# Side-chain swaps in a minibinder for a DUF6879 protein

The target, a DUF6879 domain-containing protein from Streptosporangiales: MLSAEEYLDDFWPEFRKIDGVFWKLERVQGFHESRAPARESDWDRSVKLIGDGRPVRRFPCRRIRVVERPVTPYLRWEMHVLALRGGSAEQVRVLDAAEVLDLEGSRRLPELVVLGTTVMYEVTYDSRGAHSGARRIDDPEVIDACRGELDKLFAMGEDLRTYYEREIVPLPAPRTPV

The starting 73-residue binder: MLKIFKKETDFNPKTYEEQMRVLLDVIEKMKEYLDENEEEDEEVEEVEDLLELVDFHIFSSDFKILLKWIYRL

This is the structural model for those sequences.
């Protein structure tokens, strides 16, 4: 078990030598109540700075975002950022939580980060939703099996642009004075 | 250690809103640095990698944790 800071220290060199697809599986619907900006100026700035991506990454990036209904303020913010990035930064697909109920059973899908073929992390959160650390996994057979399951989930997913246009754009943005 | 952060005093923002604004300032500085430095040297590559690391973790880690980690570099 790595602490949150140990995880970032471990992640950094592995990220720099990644061989293959970067995967991210996101299941949590928010952190510490909400981290969505409340002020319109913070919202606009954050979406622009975080969302306005750099040129095509040096490796394929795929994100699977599991969403619950109703969409939280955090997810609304995240979706605006991800939509602005476009497909050049990463391929994002959305899964309704109802579509994974049978797979989850009594335990939610984990928060996963997979760095190609050599290392993956289960990112952990405490009871208040704060990032507490990660479990490092470097068994090639486990990673390979996990990548296979992520391929299946990704294939089930809806393209981010399609989901965003239908479910997010109609929702009002936060309208708090600056 | 990246020079663009090292000379600042430790900043300990108290609210997540302040933490977010400081993190956005750091992101903006990294982007400005990269826009001004198109050379392919080791420092430019490190800033590019750092920006990507922050980018991947902004939706999974706390702003305070990211800031503390970045400052320590």
């Amino acid at each position: 078990m790595l602490s949150a800071e140990e995880y970032l220290d471990d992640f950094w060199p592995e990220f720099r030598k990644i061989d293959g697809v970067f995967w991210k599986l996101e299941r949590v619907q928010g952190f510490h109540e909400s981290r969505a900006p409340a002020r319109e100026s913070d919202w606009d700035r954050s979406v622009k700075l975080i969302g306005d991506g750099r040129p095509v990454r040096r490796f394929p990036c795929r994100r699977i975002r599991v969403v619950e209904r109703p969409v939280t303020p955090y997810l609304r913010w995240e979706m605006h950022v991800l939509a602005l990035r476009g497909g050049s930064a990463e391929q994002v697909r959305v899964l309704d939580a109802a579509e994974v109920l049978d797979l989850e059973g009594s335990r939610r899908l984990p928060e996963l980060v997979v760095l190609g073929t050599t290392v993956m992390y289960e990112v952990t959160y405490d009871s208040r939703g704060a990032h507490s650390g990660a479990r490092r996994i470097d068994d090639p057979e486990v990673i390979d099996a996990c990548r296979g399951e992520l391929d299946k989930l990704f294939a089930m997913g809806e393209d981010l642009r399609t989901y965003y246009e239908r479910e997010i754009v109609p929702l009002p943005a936060p309208r708090t004075p600056v | 250690m990246l020079k663009i952060f090292k000379k600042e005093t430790d900043f300990n923002p108290k609210t997540y809103e302040e933490q977010m604004r400081v993190l956005l300032d750091v992101i903006e500085k990294m982007k400005e640095y990269l826009d001004e430095n198109e050379e392919e040297d080791e420092e430019v590559e490190e800033v590019e990698d750092l920006l990507e690391l922050v980018d991947f973790h902004i939706f999974s880690s706390d702003f305070k944790i990211l800031l503390k980690w970045i400052y320590r570099l």

The target's site combines a hydrophobic patch (Leu8, Phe11, Trp12, Phe15), a second greasy surface (Leu49, Ile50, Trp77) and many surrounding arginines. The binder meets it with its second, third and fourth helices. All structures and binding effects here are predicted by computation rather than measured.

Each candidate is compared with the parent sequence, the best design so far, and its swaps carry forward only if it improves on that parent. Swapped residues belong to the binder, and the residues they contact belong to the target.

## Leu51 to Asn

Leu51, in the third helix, rests against Arg54. The Asn candidate is predicted to bind far worse and has no reliable docked position. Asparagine is polar and a poor helix former, so it may unsettle this central helix.

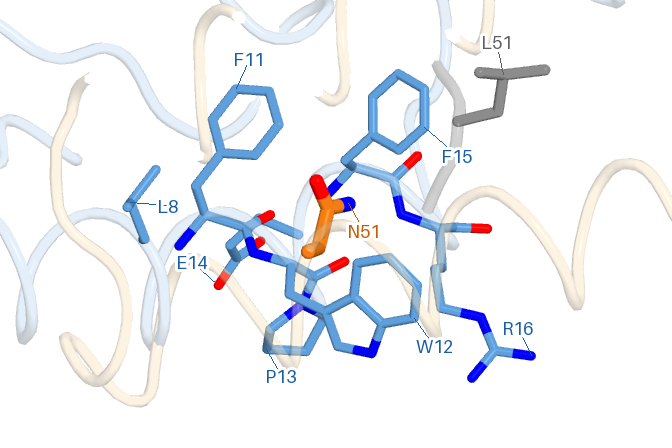
Leu51 to Asn overlaid on the parent's pose, with the old side chain gray, the new one orange, and target residues including Trp12 and Phe15 blue. Each close-up shows one of several predicted models, with close polar atoms joined by dashes; the text follows the consensus of the predictions, so the two can differ.

## Leu24 to Ile and Ser61 to Thr

Leu24, in the second helix, lies against Arg45, Ser46, Leu49 and Ile50. Ser61, in a loop, hydrogen-bonds to Arg35 and His131. Predicted affinity is essentially unchanged. Ile24 keeps the same neighbors, while Thr61 retains His131 but loses the bond to Arg35.

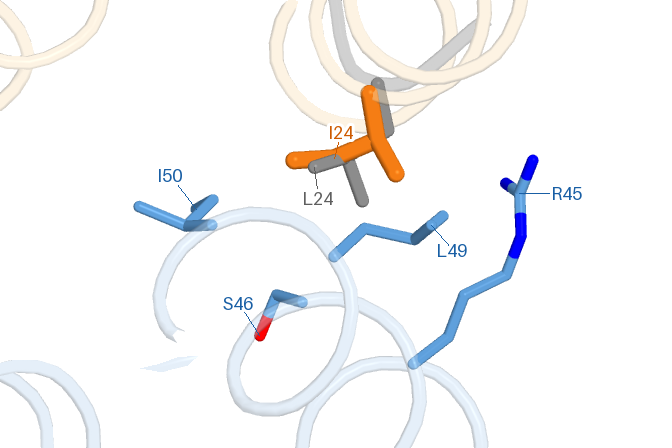
Leu24 to Ile beside target Arg45, Ser46, Leu49 and Ile50.

## Ser60 to Thr

Ser60 ends the third helix, its backbone hydrogen-bonded to Tyr125. This candidate is predicted to bind better and becomes the parent sequence. Thr60 keeps that bond, adds one to Lys24 and nestles against Val123. Its extra methyl probably fills space against the target's strands while preserving a hydroxyl.

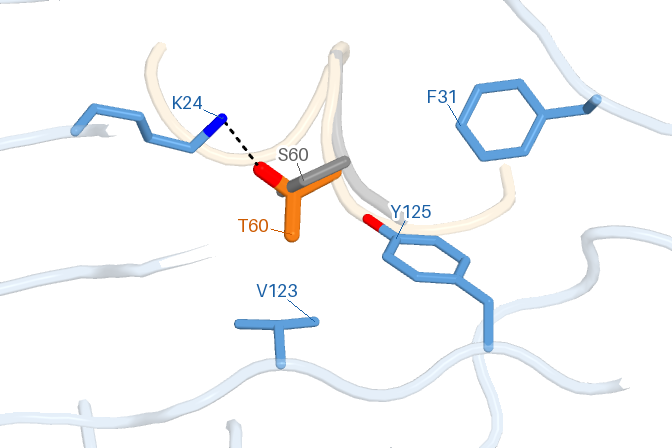
Ser60 to Thr with target Lys24, Val123 and Tyr125.

## Glu46 to Ile and Lys68 to Glu

Glu46, in the third helix, touches Trp12, and Lys68, in the fourth, grazes Glu5. Together the swaps leave predicted binding about level. Ile46 still meets Trp12, and Glu68 finds no lasting partner.

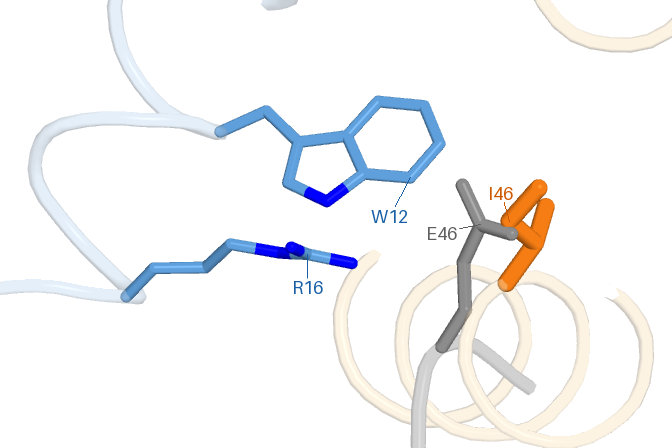
Glu46 to Ile near target Trp12 and Arg16.

## Leu24 to Ile

The swap at Leu24, beside Leu49 and Ile50, now comes alone, on the Thr60 parent. Predicted affinity is lower. Isoleucine touches the same residues, so the contacts offer little explanation. Its branching near the backbone may fit less well, though the earlier paired candidate showed no penalty.

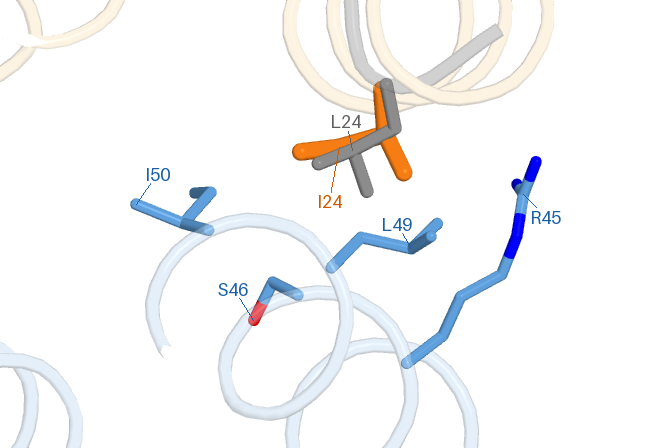
Leu24 to Ile among target Arg45, Ser46, Leu49 and Ile50.

## Phe63 to Arg

Phe63, in the fourth helix, leans on Arg35 and Trp77. The candidate is predicted to bind about as well. The arginine touches Ser34 and hydrogen-bonds to the Arg35 backbone, perhaps offsetting the lost aromatic packing.

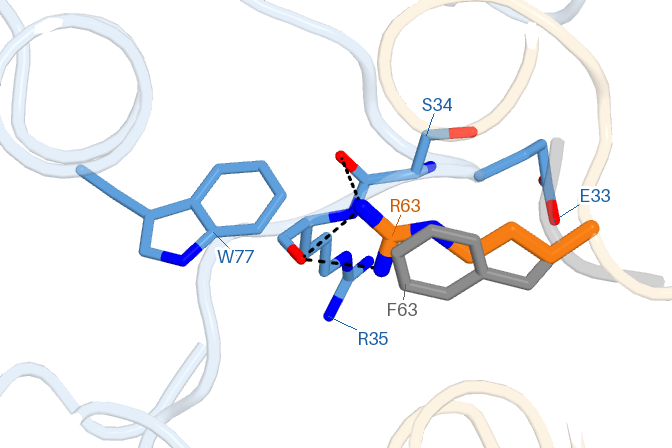
Phe63 to Arg with target Ser34, Arg35 and Trp77.

## Leu53 to Phe

Leu53, in the third helix, sits on Phe11 and Trp12. Predicted affinity hardly moves. The ring also reaches Leu8 and Phe15, but leucine apparently covers this patch adequately.

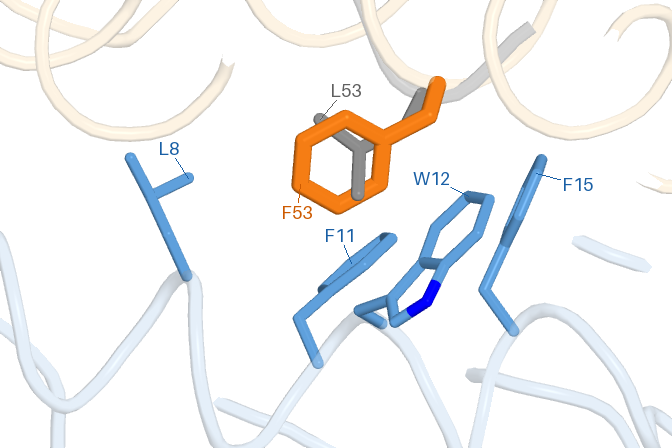
Leu53 to Phe against target Leu8, Phe11, Trp12 and Phe15.

## Glu52 to Asp

Glu52 touches Phe15 and forms a salt bridge with Arg57. Shortening it makes no clear predicted difference. Aspartate keeps both partners and adds a bridge to Arg54, suggesting that either acid suits this basic edge.

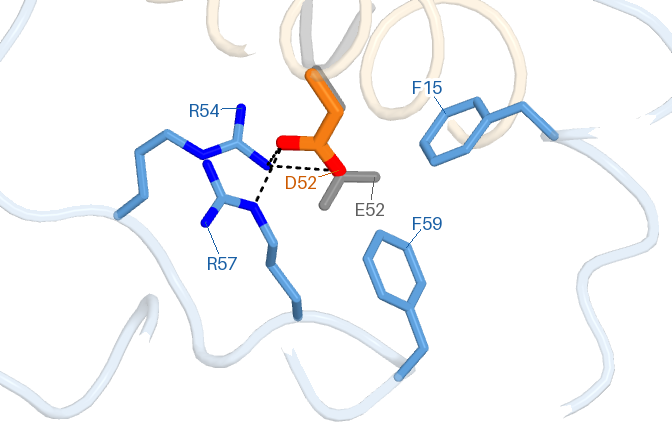
Glu52 to Asp near target Phe15, Arg54 and Arg57.

## Phe11 to Lys and Asp55 to Lys

The binder's Phe11 lies in a loop with no lasting target contact. Asp55, in the third helix, pairs with Arg57 and Arg85 but sits near Glu90. Predicted affinity is higher, and both swaps enter the parent sequence.

Lys11 stays clear of the target. Lys55 gives up the salt bridges, lies along Ile50 and hydrogen-bonds to the backbone of the target's Asp52. These contacts may outweigh repulsion from Arg85, although this candidate alone cannot separate the swaps.

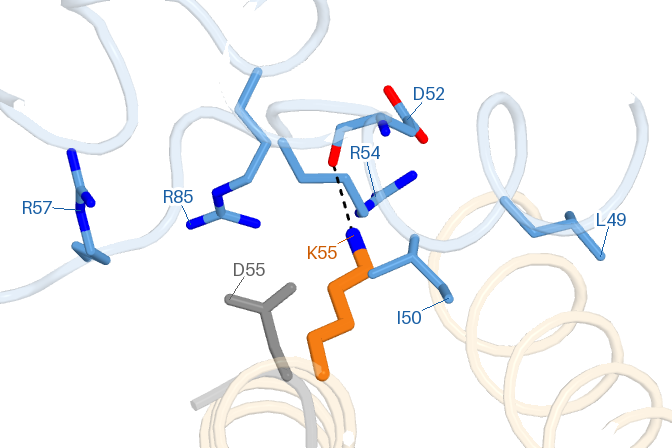
Asp55 to Lys with target Ile50, Asp52, Arg57 and Arg85.

## Trp69 to Phe

Trp69, in the fourth helix, covers Leu8 and Trp12 and hydrogen-bonds to Asp9. The candidate is predicted to bind worse. Phenylalanine keeps both hydrophobic partners but lacks the indole NH, so the missing bond to Asp9 is a likely cause.

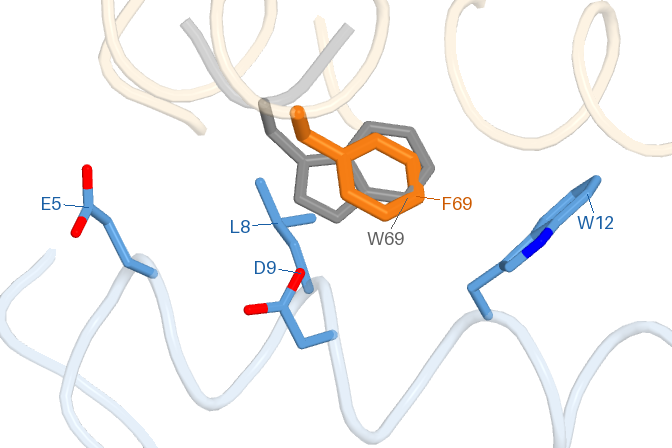
Trp69 to Phe beside target Leu8, Asp9 and Trp12.

## Leu53 to Phe and Ile58 to Val

Leu53 now touches Phe11, Trp12 and Phe15. Further along the helix, Ile58 meets Ile50, and its backbone bonds to Arg35. Predicted binding stays much the same. Phe53 again adds Leu8, and the smaller Val58 preserves both interactions, so modest size changes seem tolerated.

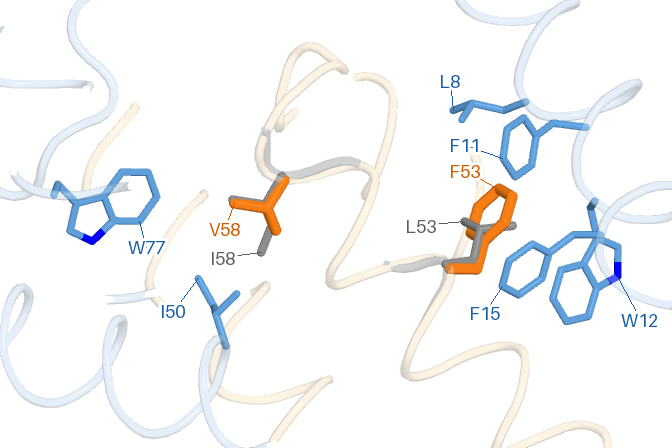
Leu53 to Phe and Ile58 to Val with target Leu8, Phe11, Trp12, Phe15 and Ile50.

## Phe56 to Ile

Phe56, in the third helix, fits among Phe11, Phe22, Lys24 and Val113. The candidate is predicted to match its parent. Isoleucine retains Phe22 and Lys24 and picks up Phe15, suggesting that hydrophobic bulk serves without a ring.

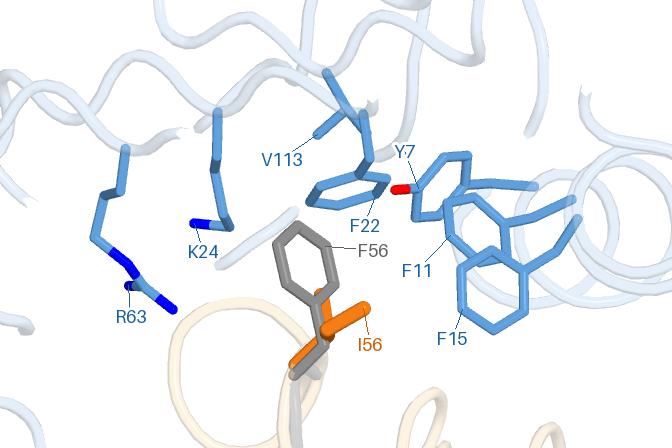
Phe56 to Ile among target Phe11, Phe15, Phe22, Lys24 and Val113.

## Leu66 to Phe and Leu73 to Glu

Leu66, in the fourth helix, contacts Leu8, while the terminal Leu73 brushes Trp12. The pair lowers predicted affinity. Phe66 still meets Leu8, Glu73 has no steady partner, and the binder's Phe56 and His57 lose some packing. Crowding by the ring or the added charge could be responsible.

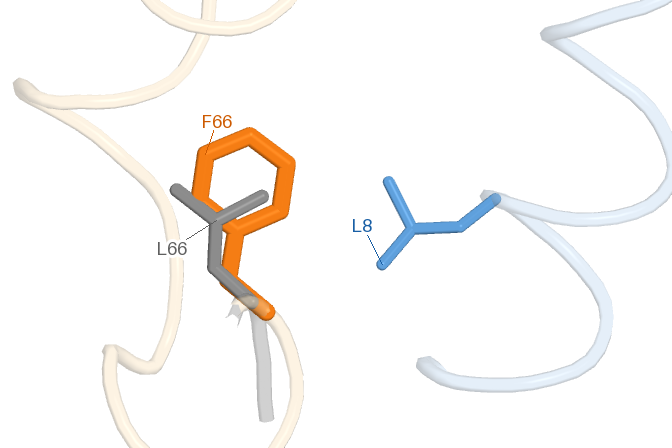
Leu66 to Phe next to target Leu8.

## Glu48 to Asp

Glu48, in the third helix, has no persistent target contact. Predicted affinity holds steady. Aspartate forms salt bridges with Arg54 and Arg57, but such pairs may gain little over contact with water.

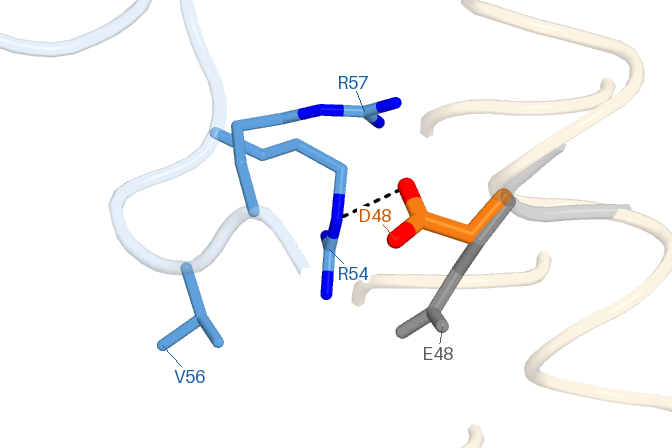
Glu48 to Asp near target Arg54 and Arg57.

## Asp35 to Pro and Leu50 to Phe

Asp35, in the second helix, pairs with Arg54, and Leu50, in the third, rests on Trp12. This candidate is predicted to bind worse. Phe50 stays on Trp12, but the salt bridge disappears, as does the binder's Leu34 contact with Arg54. Proline may distort the helix, though the bulkier ring could also contribute.

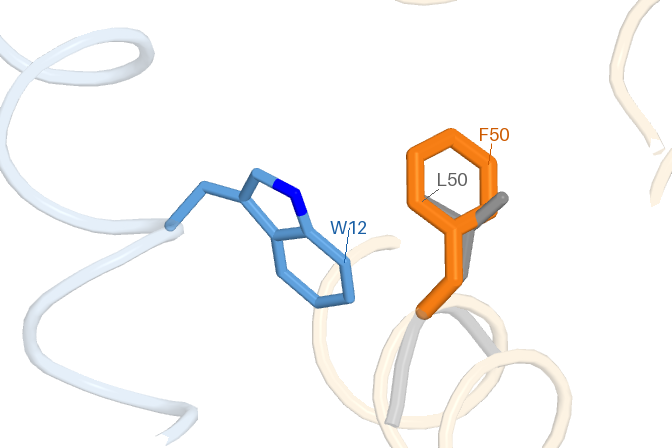
Leu50 to Phe against target Trp12.

## Lys55 to Asp

Lys55 lies along Ile50 and bonds to the target's Asp52 backbone. Restoring aspartate, with Lys11 kept, gives lower predicted affinity. The bridges to Arg57 and Arg85 return, but lysine's contacts vanish. This isolates position 55 as a contributor to the earlier gain and suggests that reach matters more here than charge pairing.

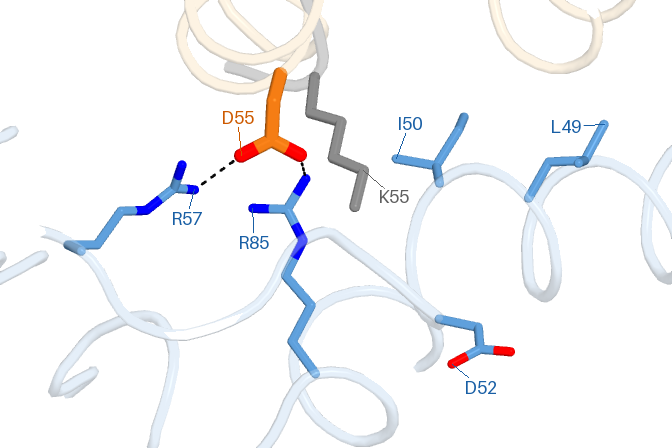
Lys55 to Asp with target Ile50, Asp52, Arg57 and Arg85.

## Ser61 to Gly

In this parent, Ser61 holds Arg35 through a backbone hydrogen bond. The swap is predicted to be neutral. Glycine keeps that bond, which needs no side chain.

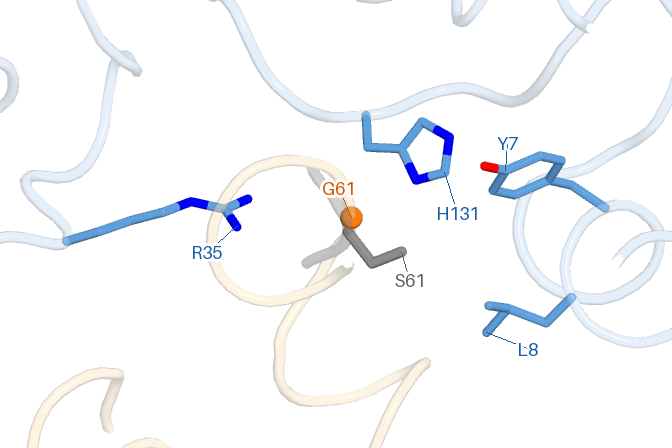
Ser61 to Gly near target Arg35 and His131.

## Glu48 to Met and Lys55 to Gln

Glu48 has no stable partner, while Lys55 contacts Ile50 and Asp52, close to Arg85. The candidate is predicted to bind comparably. Met48 only skims Arg54. Gln55 keeps the Ile50 packing and hydrogen-bonds to Arg85 and the backbones of Leu49 and Ile50, so a positive charge appears unnecessary.

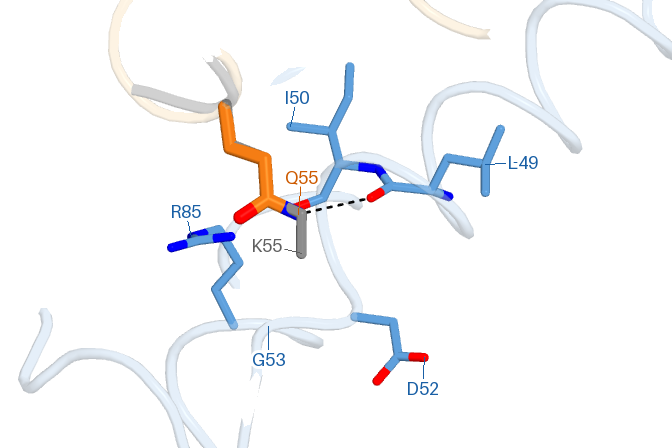
Lys55 to Gln with target Leu49, Ile50 and Arg85.

## The resulting design

The best design overall: MLKIFKKETDKNPKTYEEQMRVLLDVIEKMKEYLDENEEEDEEVEEVEDLLELVKFHIFTSDFKILLKWIYRL

It carries Phe11 to Lys, Asp55 to Lys and Ser60 to Thr. It is predicted to bind far better than the starting design, with a confidently modelled interface.

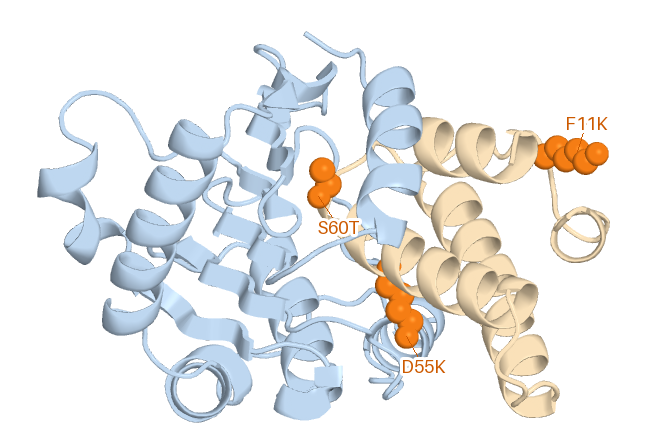
The final complex, with the target pale blue, the binder pale orange and the changed side chains as orange spheres.

## What this target wants

The predictions favor hydrophobic coverage of the target's Leu8, Phe11, Trp12 and Phe15 by binder positions 50, 53, 56, 66 and 69. Leu or Phe serves at 53 and Phe or Ile at 56, while Trp is preferred at 69, probably for its bond to Asp9. The binder's Leu24, Ile58 and Phe59 cover the surface around the target's Ile50. Its His57 and Phe59 make extensive contacts, but neither was varied.

Among polar binder positions, the predictions favor Thr at 60 and a long hydrogen-bond donor at 55, either Lys or apparently Gln. Binder acids at 25, 28, 35 and 49 pair with the target's arginines, but extra salt bridges from 48 or 52 bring no predicted gain.

The predictions argue most strongly against Asn at binder position 51, and also against Asp at 55, Phe at 69 and, less consistently, Ile at 24. Phe66 with Glu73, and Pro35 with Phe50, are disfavored as pairs, with the individual effects unresolved.